Client: Which surface of the target does this nanobody cover?

Consultant: It lies along a strand and the adjoining loop of human Ras and Rab interactor 2 (RIN2), and reaches onto a nearby helix. All structures and binding outcomes here are computed, not measured.

Client: The target sequence is: FQNYLRVAFQEVNSGCTGKTLLVRPYITTEDVCQICAEKFKVGDPEEYSLFLFVDETWQQLAEDTYPQKIKAELHSRPQPHIFHFVYKRIKN

The starting nanobody is: QLQLQESGPGLVKPSETLSLTCTVSGGSISSRTYYWGWIRQPPGKGLEWIGHIYYTGQTHYNPSLKDRVTISVDTSKNQFSLKLSSVTAADTAVYYCARHKGMQYGTIPEFDYRGQGTLVTVSS

Predicted structure:
């Protein structure tokens, strides 16, 4: 049983790019970050994290969260929510 | 084993800033798993989520309060804090600090540890 997760990569000096990742249903945010570091070829992966952008706000996803579960929960709402998973730098 | 303890003034004058600190003992605030949050319960009302902070300093706030709220973390002291500016009598409540694991997008998250709470009264 396979799933897909769309992740945007945001970097200051490049346009926003995205990749659709082939992931297991119970993948953690930590595992997604590891995949993203490889796929987007970042040299300093400890400076990046996965964020959720929804309702014009950003949340850094803790490592032991489940993006596929978050996606399912957002889709189950009575009103559709536009949201994005974004791999980007953690700002100070 | 893990304990969260609120501290700060119990009486705040209107228009001033409410300031509370939560001290975490029996575990580290520098957790990659947990968020550290503030909730409150006004007299005779239900719980209201105020916001939370991740150990990296990233915050997420209740939209109804976001213009008045600052949550900060000091990992060297194993503490996190709440400042709520421009208070009125409506901000009188029991304030709790808490730890939670789940995402927050418009609902009160499930807390696994919570402080005993501290009453803050806004009165002239």
């Amino acid at each position: 049983f396979q799933n897909y997760l769309r992740v945007a990569f945001q970097e200051v000096n490049s346009g926003c790019t995205g990749k659709t990742l082939l992931v297991r249903p119970y993948i953690t945010t930590e595992d997604v970050c590891q995949i993203c570091a490889e796929k987007f070829k970042v040299g300093d992966p400890e400076e990046y994290s996965l964020f959720l952008f929804v309702d014009e706000t950003w949340q850094q996803l803790a490592e032991d969260t489940y993006p596929q579960k978050i996606k399912a929960e957002l889709h189950s709402r009575p009103q559709p929510h536009i949201f994005h998973f974004v791999y980007k730098r953690i700002k100070n | 084993q893990l304990q969260l303890q609120e501290s700060g003034p119990g009486l705040v004058k209107p228009s001033e800033t409410l300031s509370l600190t939560c001290t975490v003992s029996g575990g580290s605030i520098s957790s990659r798993t947990y968020y550290w949050g503030w909730i409150r319960q006004p007299p005779g009302k239900g719980l209201e989520w105020i916001g939370h902070i991740y150990y990296t300093g990233q915050t997420h706030y209740n939209p109804s309060l976001k213009d008045r709220v600052t949550i900060s973390v000091d990992t060297s002291k194993n503490q996190f804090s709440l400042k709520l500016s421009s208070v009125t009598a409506a901000d009188t409540a029991v304030y709790y600090c808490a730890r939670h694991k789940g995402m927050q997008y418009g609902t009160i998250p499930e807390f696994d540890y919570r402080g005993q709470g501290t009453l803050v009264t806004v009165s002239s």

Numbering runs sequentially along each chain, without an antibody scheme. How do the two meet?

Consultant: The binder's CDR1 sits by the target's acidic Glu63 and Asp64, and CDR2 covers the strand at Gln59 and Gln60. CDR3 extends to the target's Leu52 and to Ile70, Glu73 and Leu74 on the helix. Each trial is compared with the reference, meaning the best design so far.

Client: What do T33N and H60W do in the first trial?

Consultant: Predicted affinity falls sharply. In the reference, binder Thr33 rests against target Asp64, and binder His60 hydrogen-bonds to target Gln59. Tryptophan may fit poorly there, but the variant has no reliable pose, and neither change can be blamed alone.

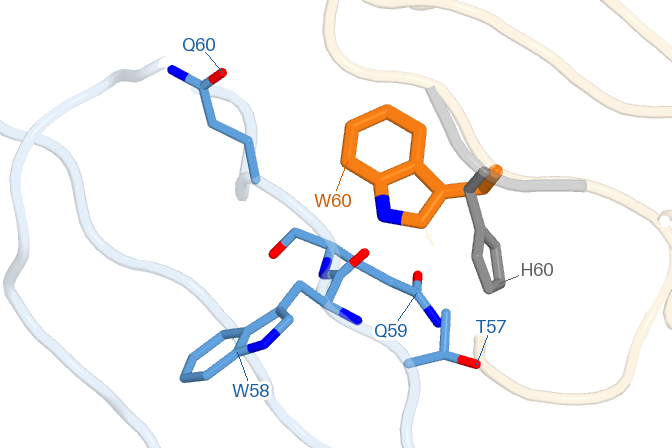
H60W near target Gln59 and Gln60, with the old side chain gray, the new one orange and target residues blue. Each close-up shows one of several predicted models, with close polar atoms joined by dashes; some don't hold up in repeat predictions, and the text doesn't count them.

Client: And H60W paired with Y105W?

Consultant: Again there is a large fall in predicted affinity, so the start remains the reference. There, binder Tyr105 lies against the target helix and hydrogen-bonds to its Glu73. Tryptophan lacks that hydroxyl and needs more room, but the binder's placement becomes uncertain, and H60W could be responsible instead.

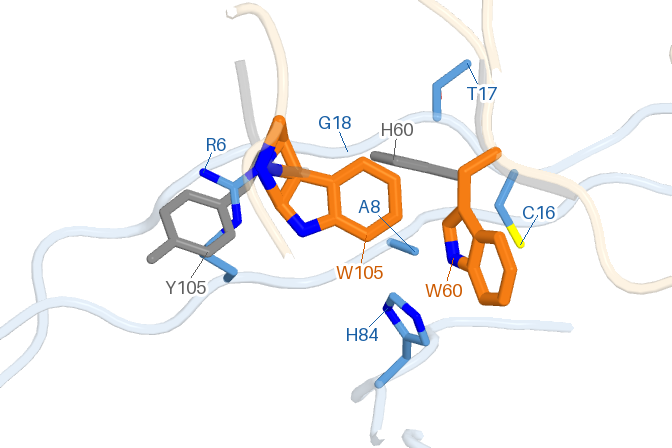
Y105W and H60W, with the old binder overlaid on the new pose near target Arg6, Cys16 and His84.

Client: How about Q58N with H60Y?

Consultant: Predicted affinity rises slightly, and both changes enter the reference. Binder Gln58 touches target Phe51 and Gln60, whereas the shorter Asn58 gives up Phe51 and hydrogen-bonds to the Gln60 backbone. Binder Tyr60 stays against target Gln59 without histidine's hydrogen bond. The new backbone bond may help, though the trial does not separate the changes.

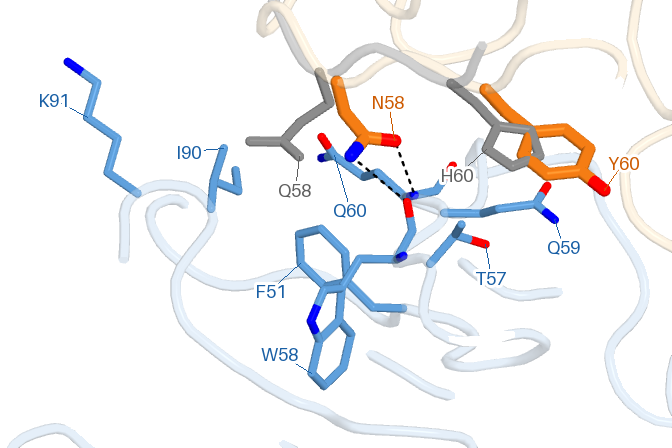
Q58N and H60Y beside target Phe51, Gln59 and Gln60.

Client: What follows from Y60F?

Consultant: A steep fall in predicted affinity, so Tyr60 stays. The tyrosine leans on target Gln59, while the phenylalanine variant cannot be placed with confidence. Only a hydroxyl differs, which suggests that polarity matters here, although no specific hydrogen bond accounts for it.

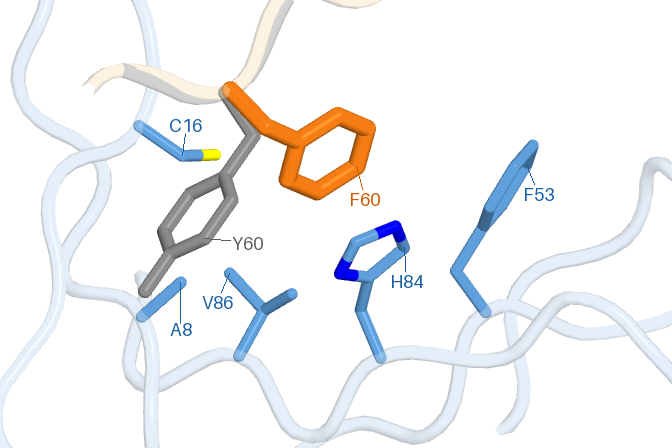
Y60F, with the old binder overlaid on the new pose near target Phe53, His84 and Val86.

Client: What does G102N do in CDR3?

Consultant: Predicted affinity is about level, and the reference keeps Gly102. The glycine has no consistent target contact, and asparagine only grazes target Asp64 and Thr65. Elsewhere, binder Tyr105 gains a hydrogen bond to target Gln59, while binder Gln104 loses its backbone bond to that residue and binder Arg32 its salt bridge to target Glu63. These shifts may cancel.

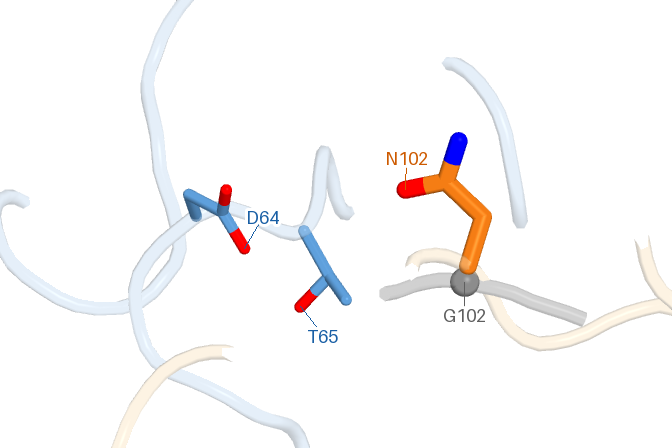
G102N beside target Asp64 and Thr65.

Client: And Y60N?

Consultant: It leaves predicted affinity essentially unchanged, so the reference stands. Asparagine touches target Gln59 as tyrosine does, and binder Tyr105 picks up a hydrogen bond to target Glu73. A ring thus seems unnecessary at position 60. Histidine, tyrosine and asparagine are all tolerated, perhaps because they suit a neighbouring glutamine better than greasier side chains do.

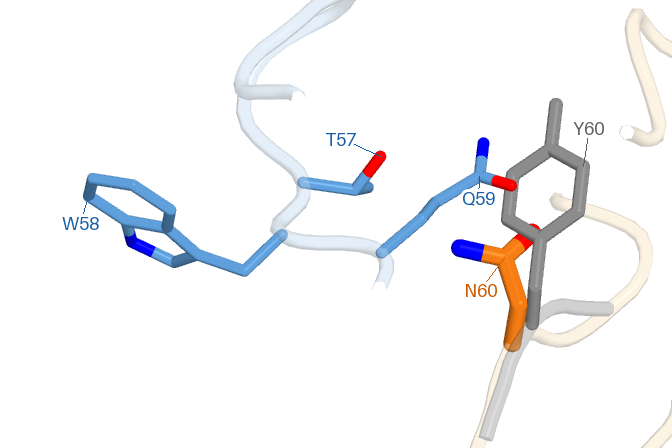
Y60N beside target Thr57, Trp58 and Gln59.

Client: How does M103F fare?

Consultant: Predicted affinity rises, and Phe103 joins the reference. Although Met103 touches the target in the starting design, it has no stable contact in the design being changed here. Phenylalanine settles against target Leu52, Gln59 and Ile70, and its rigid ring probably fills this largely hydrophobic patch better than flexible methionine. Binder Tyr105 also gains packing and a hydrogen bond with target Asp55.

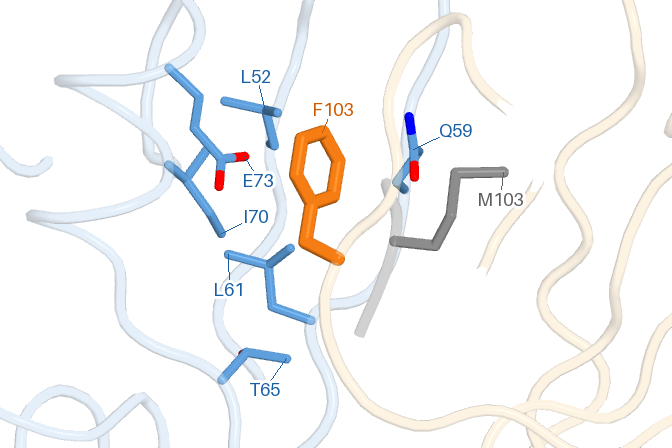
M103F among target Leu52, Gln59, Leu61 and Ile70.

Client: What about R32H together with Y54E?

Consultant: That pair makes predicted affinity fall heavily and is dropped. Binder Arg32 holds target Glu63 through a salt bridge and a bond between their backbones, while binder Tyr54 covers target Gln60 and Ala62. Histidine is mostly neutral, and glutamate adds negative charge near an acidic loop. A charge mismatch is plausible, but there is no trustworthy pose to confirm it.

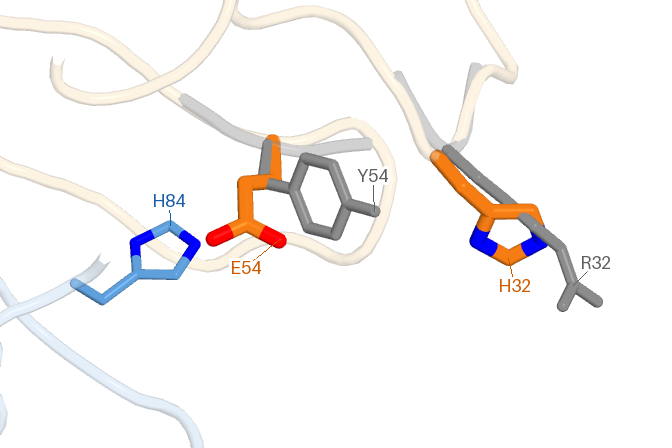
Y54E and R32H, with the old binder overlaid on the new pose near target His84.

Client: And Q104V with T107R?

Consultant: Here predicted affinity rises, and both changes are carried forward. Binder Gln104 only brushes target Gln59, whereas Val104 bonds to it through the backbone. Binder Thr107 has no regular partner, but Arg107 reaches target Glu73 to form a salt bridge. Together these gains apparently outweigh having the target's positive Arg77 nearby and losing binder Thr33's contact with target Asp64.

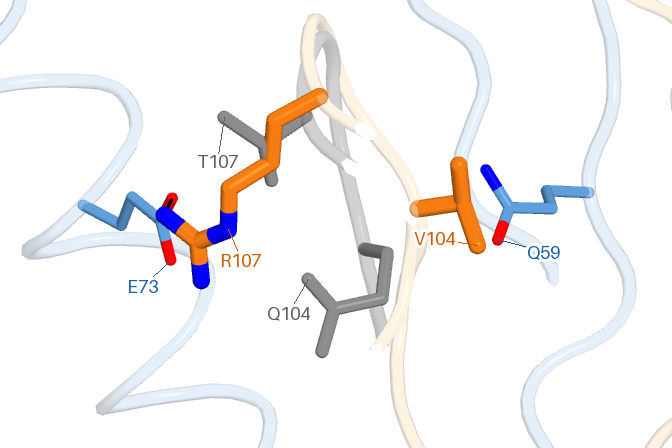
Q104V and T107R beside target Gln59 and Glu73.

Client: What happens with T56K and R107T?

Consultant: Predicted affinity falls far below the reference, which is kept. Binder Thr56 hydrogen-bonds to target Gln60 and nestles against Ile90, a fit that a long, charged lysine may not reproduce. R107T also removes the arginine that pairs with target Glu73. No dependable pose emerges to show the new contacts.

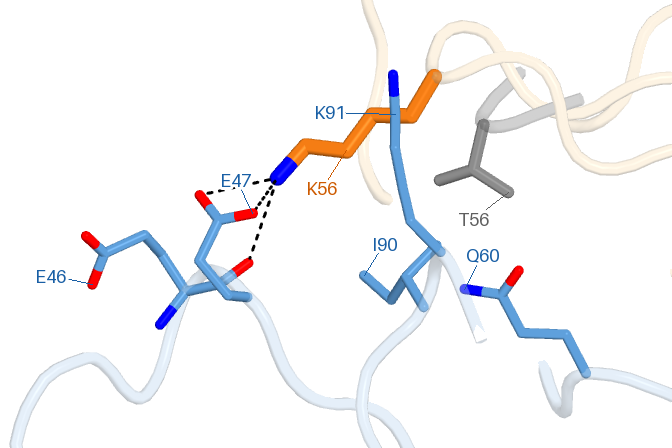
T56K near target Gln60, Ile90 and Lys91.

Client: Suppose Y35H accompanies R107T?

Consultant: The fall in predicted affinity is large, and neither change is kept. Binder Tyr35 hydrogen-bonds to the backbones of target Gln60 and Ala62, while the shorter histidine reaches only Gln60. Thr107 loses the bridge to target Glu73. Other losses include binder Lys101's salt bridge to target Asp64 and binder Phe103's contact with target Leu52. New packing by binder Thr33, His52 and Asn58 seemingly cannot compensate.

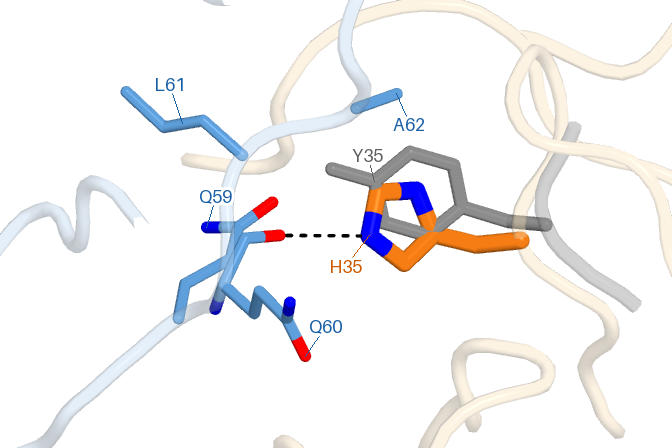
Y35H beside target Gln60, Leu61 and Ala62.

Client: And the trial combining N58K with R107T?

Consultant: Predicted affinity falls steeply, leaving the reference in place. The changes remove the asparagine that bonds to the target's Gln60 backbone and the arginine that meets its Glu73. Lysine may be too long for the first job, but the pose is too uncertain to tell.

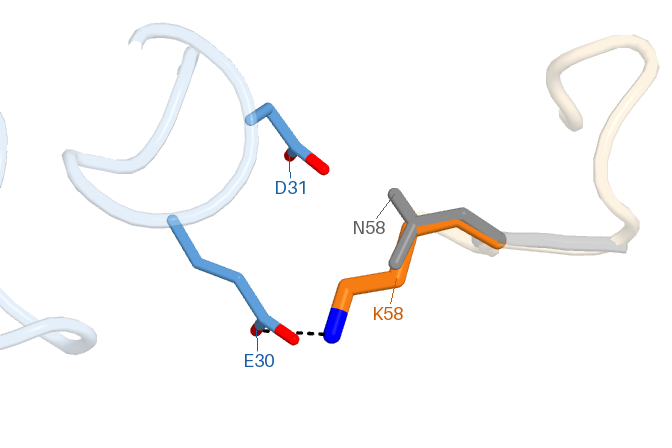
N58K, with the old binder overlaid on the new pose near target Glu30 and Asp31.

Client: What comes of R32S plus R107T?

Consultant: Another large fall in predicted affinity, so both arginines stay. They form salt bridges with target Glu63 and Glu73, which serine and threonine cannot do, and the variant finds no convincing pose. Since R107T is never tried alone, its share in these falls is unknown.

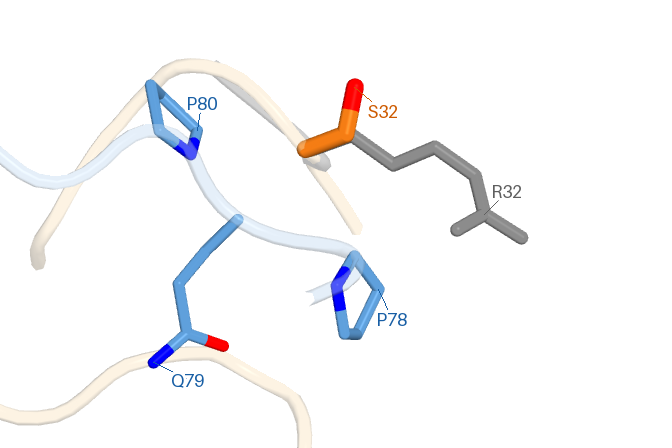
R32S, with the old binder overlaid on the new pose near target Pro78, Gln79 and Pro80.

Client: How does V104L compare?

Consultant: Predicted affinity holds about steady, and Val104 remains. Leucine loses valine's backbone bond to target Gln59 and makes no lasting contact of its own. Binder Tyr105 loses interactions with target Asp55, Arg77 and His81, perhaps offset by added packing from binder Thr33, Asn58 and Phe103.

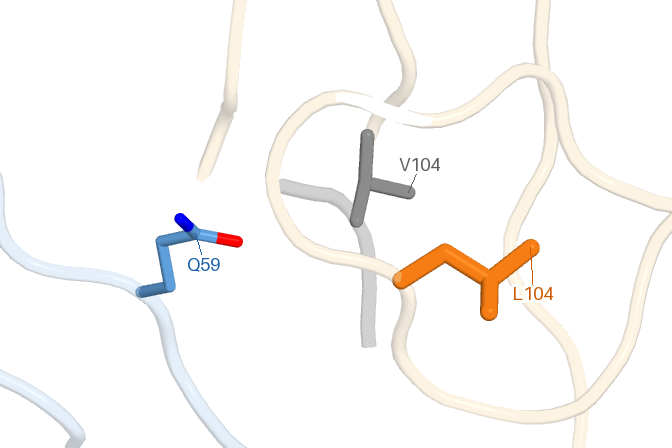
V104L beside target Gln59.

Client: Which design ranks highest overall?

Consultant: The one carrying Q58N, H60Y, M103F, Q104V and T107R. Its predicted affinity is far above the start's, although its modelled interface is only moderately confident. Its sequence is: QLQLQESGPGLVKPSETLSLTCTVSGGSISSRTYYWGWIRQPPGKGLEWIGHIYYTGNTYYNPSLKDRVTISVDTSKNQFSLKLSSVTAADTAVYYCARHKGFVYGRIPEFDYRGQGTLVTVSS

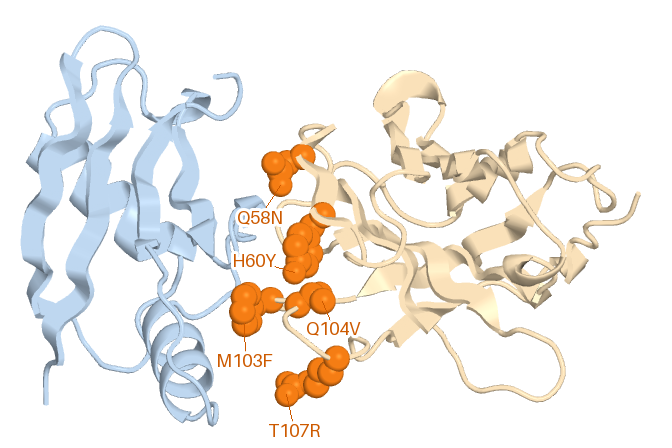
The whole final complex, with the target pale blue, the binder pale orange and side chains that differ from the start as orange spheres.

Client: So what does this target want from a binder?

Consultant: The predictions favor hydrogen-bonding side chains around target Gln60, supplied by binder Tyr35, Thr56 and Asn58, with Tyr54 packed alongside. Binder position 60 appears to need some polarity, as in tyrosine or asparagine. Phenylalanine at 103, against target Leu52 and Ile70, is the only gain traced to a single change. Nearby, binder position 104 accepts valine or leucine, and Tyr105 offers both a ring and hydrogen bonds.

They also favor positive charges facing the target's acids: binder Arg32, Lys101 and Arg107 opposite Glu63, Asp64 and Glu73, respectively. They argue directly against phenylalanine at binder position 60. On the weaker evidence of paired changes, they disfavor tryptophan there, lysine at 56 or 58, glutamate at 54, histidine at 35, and giving up either arginine.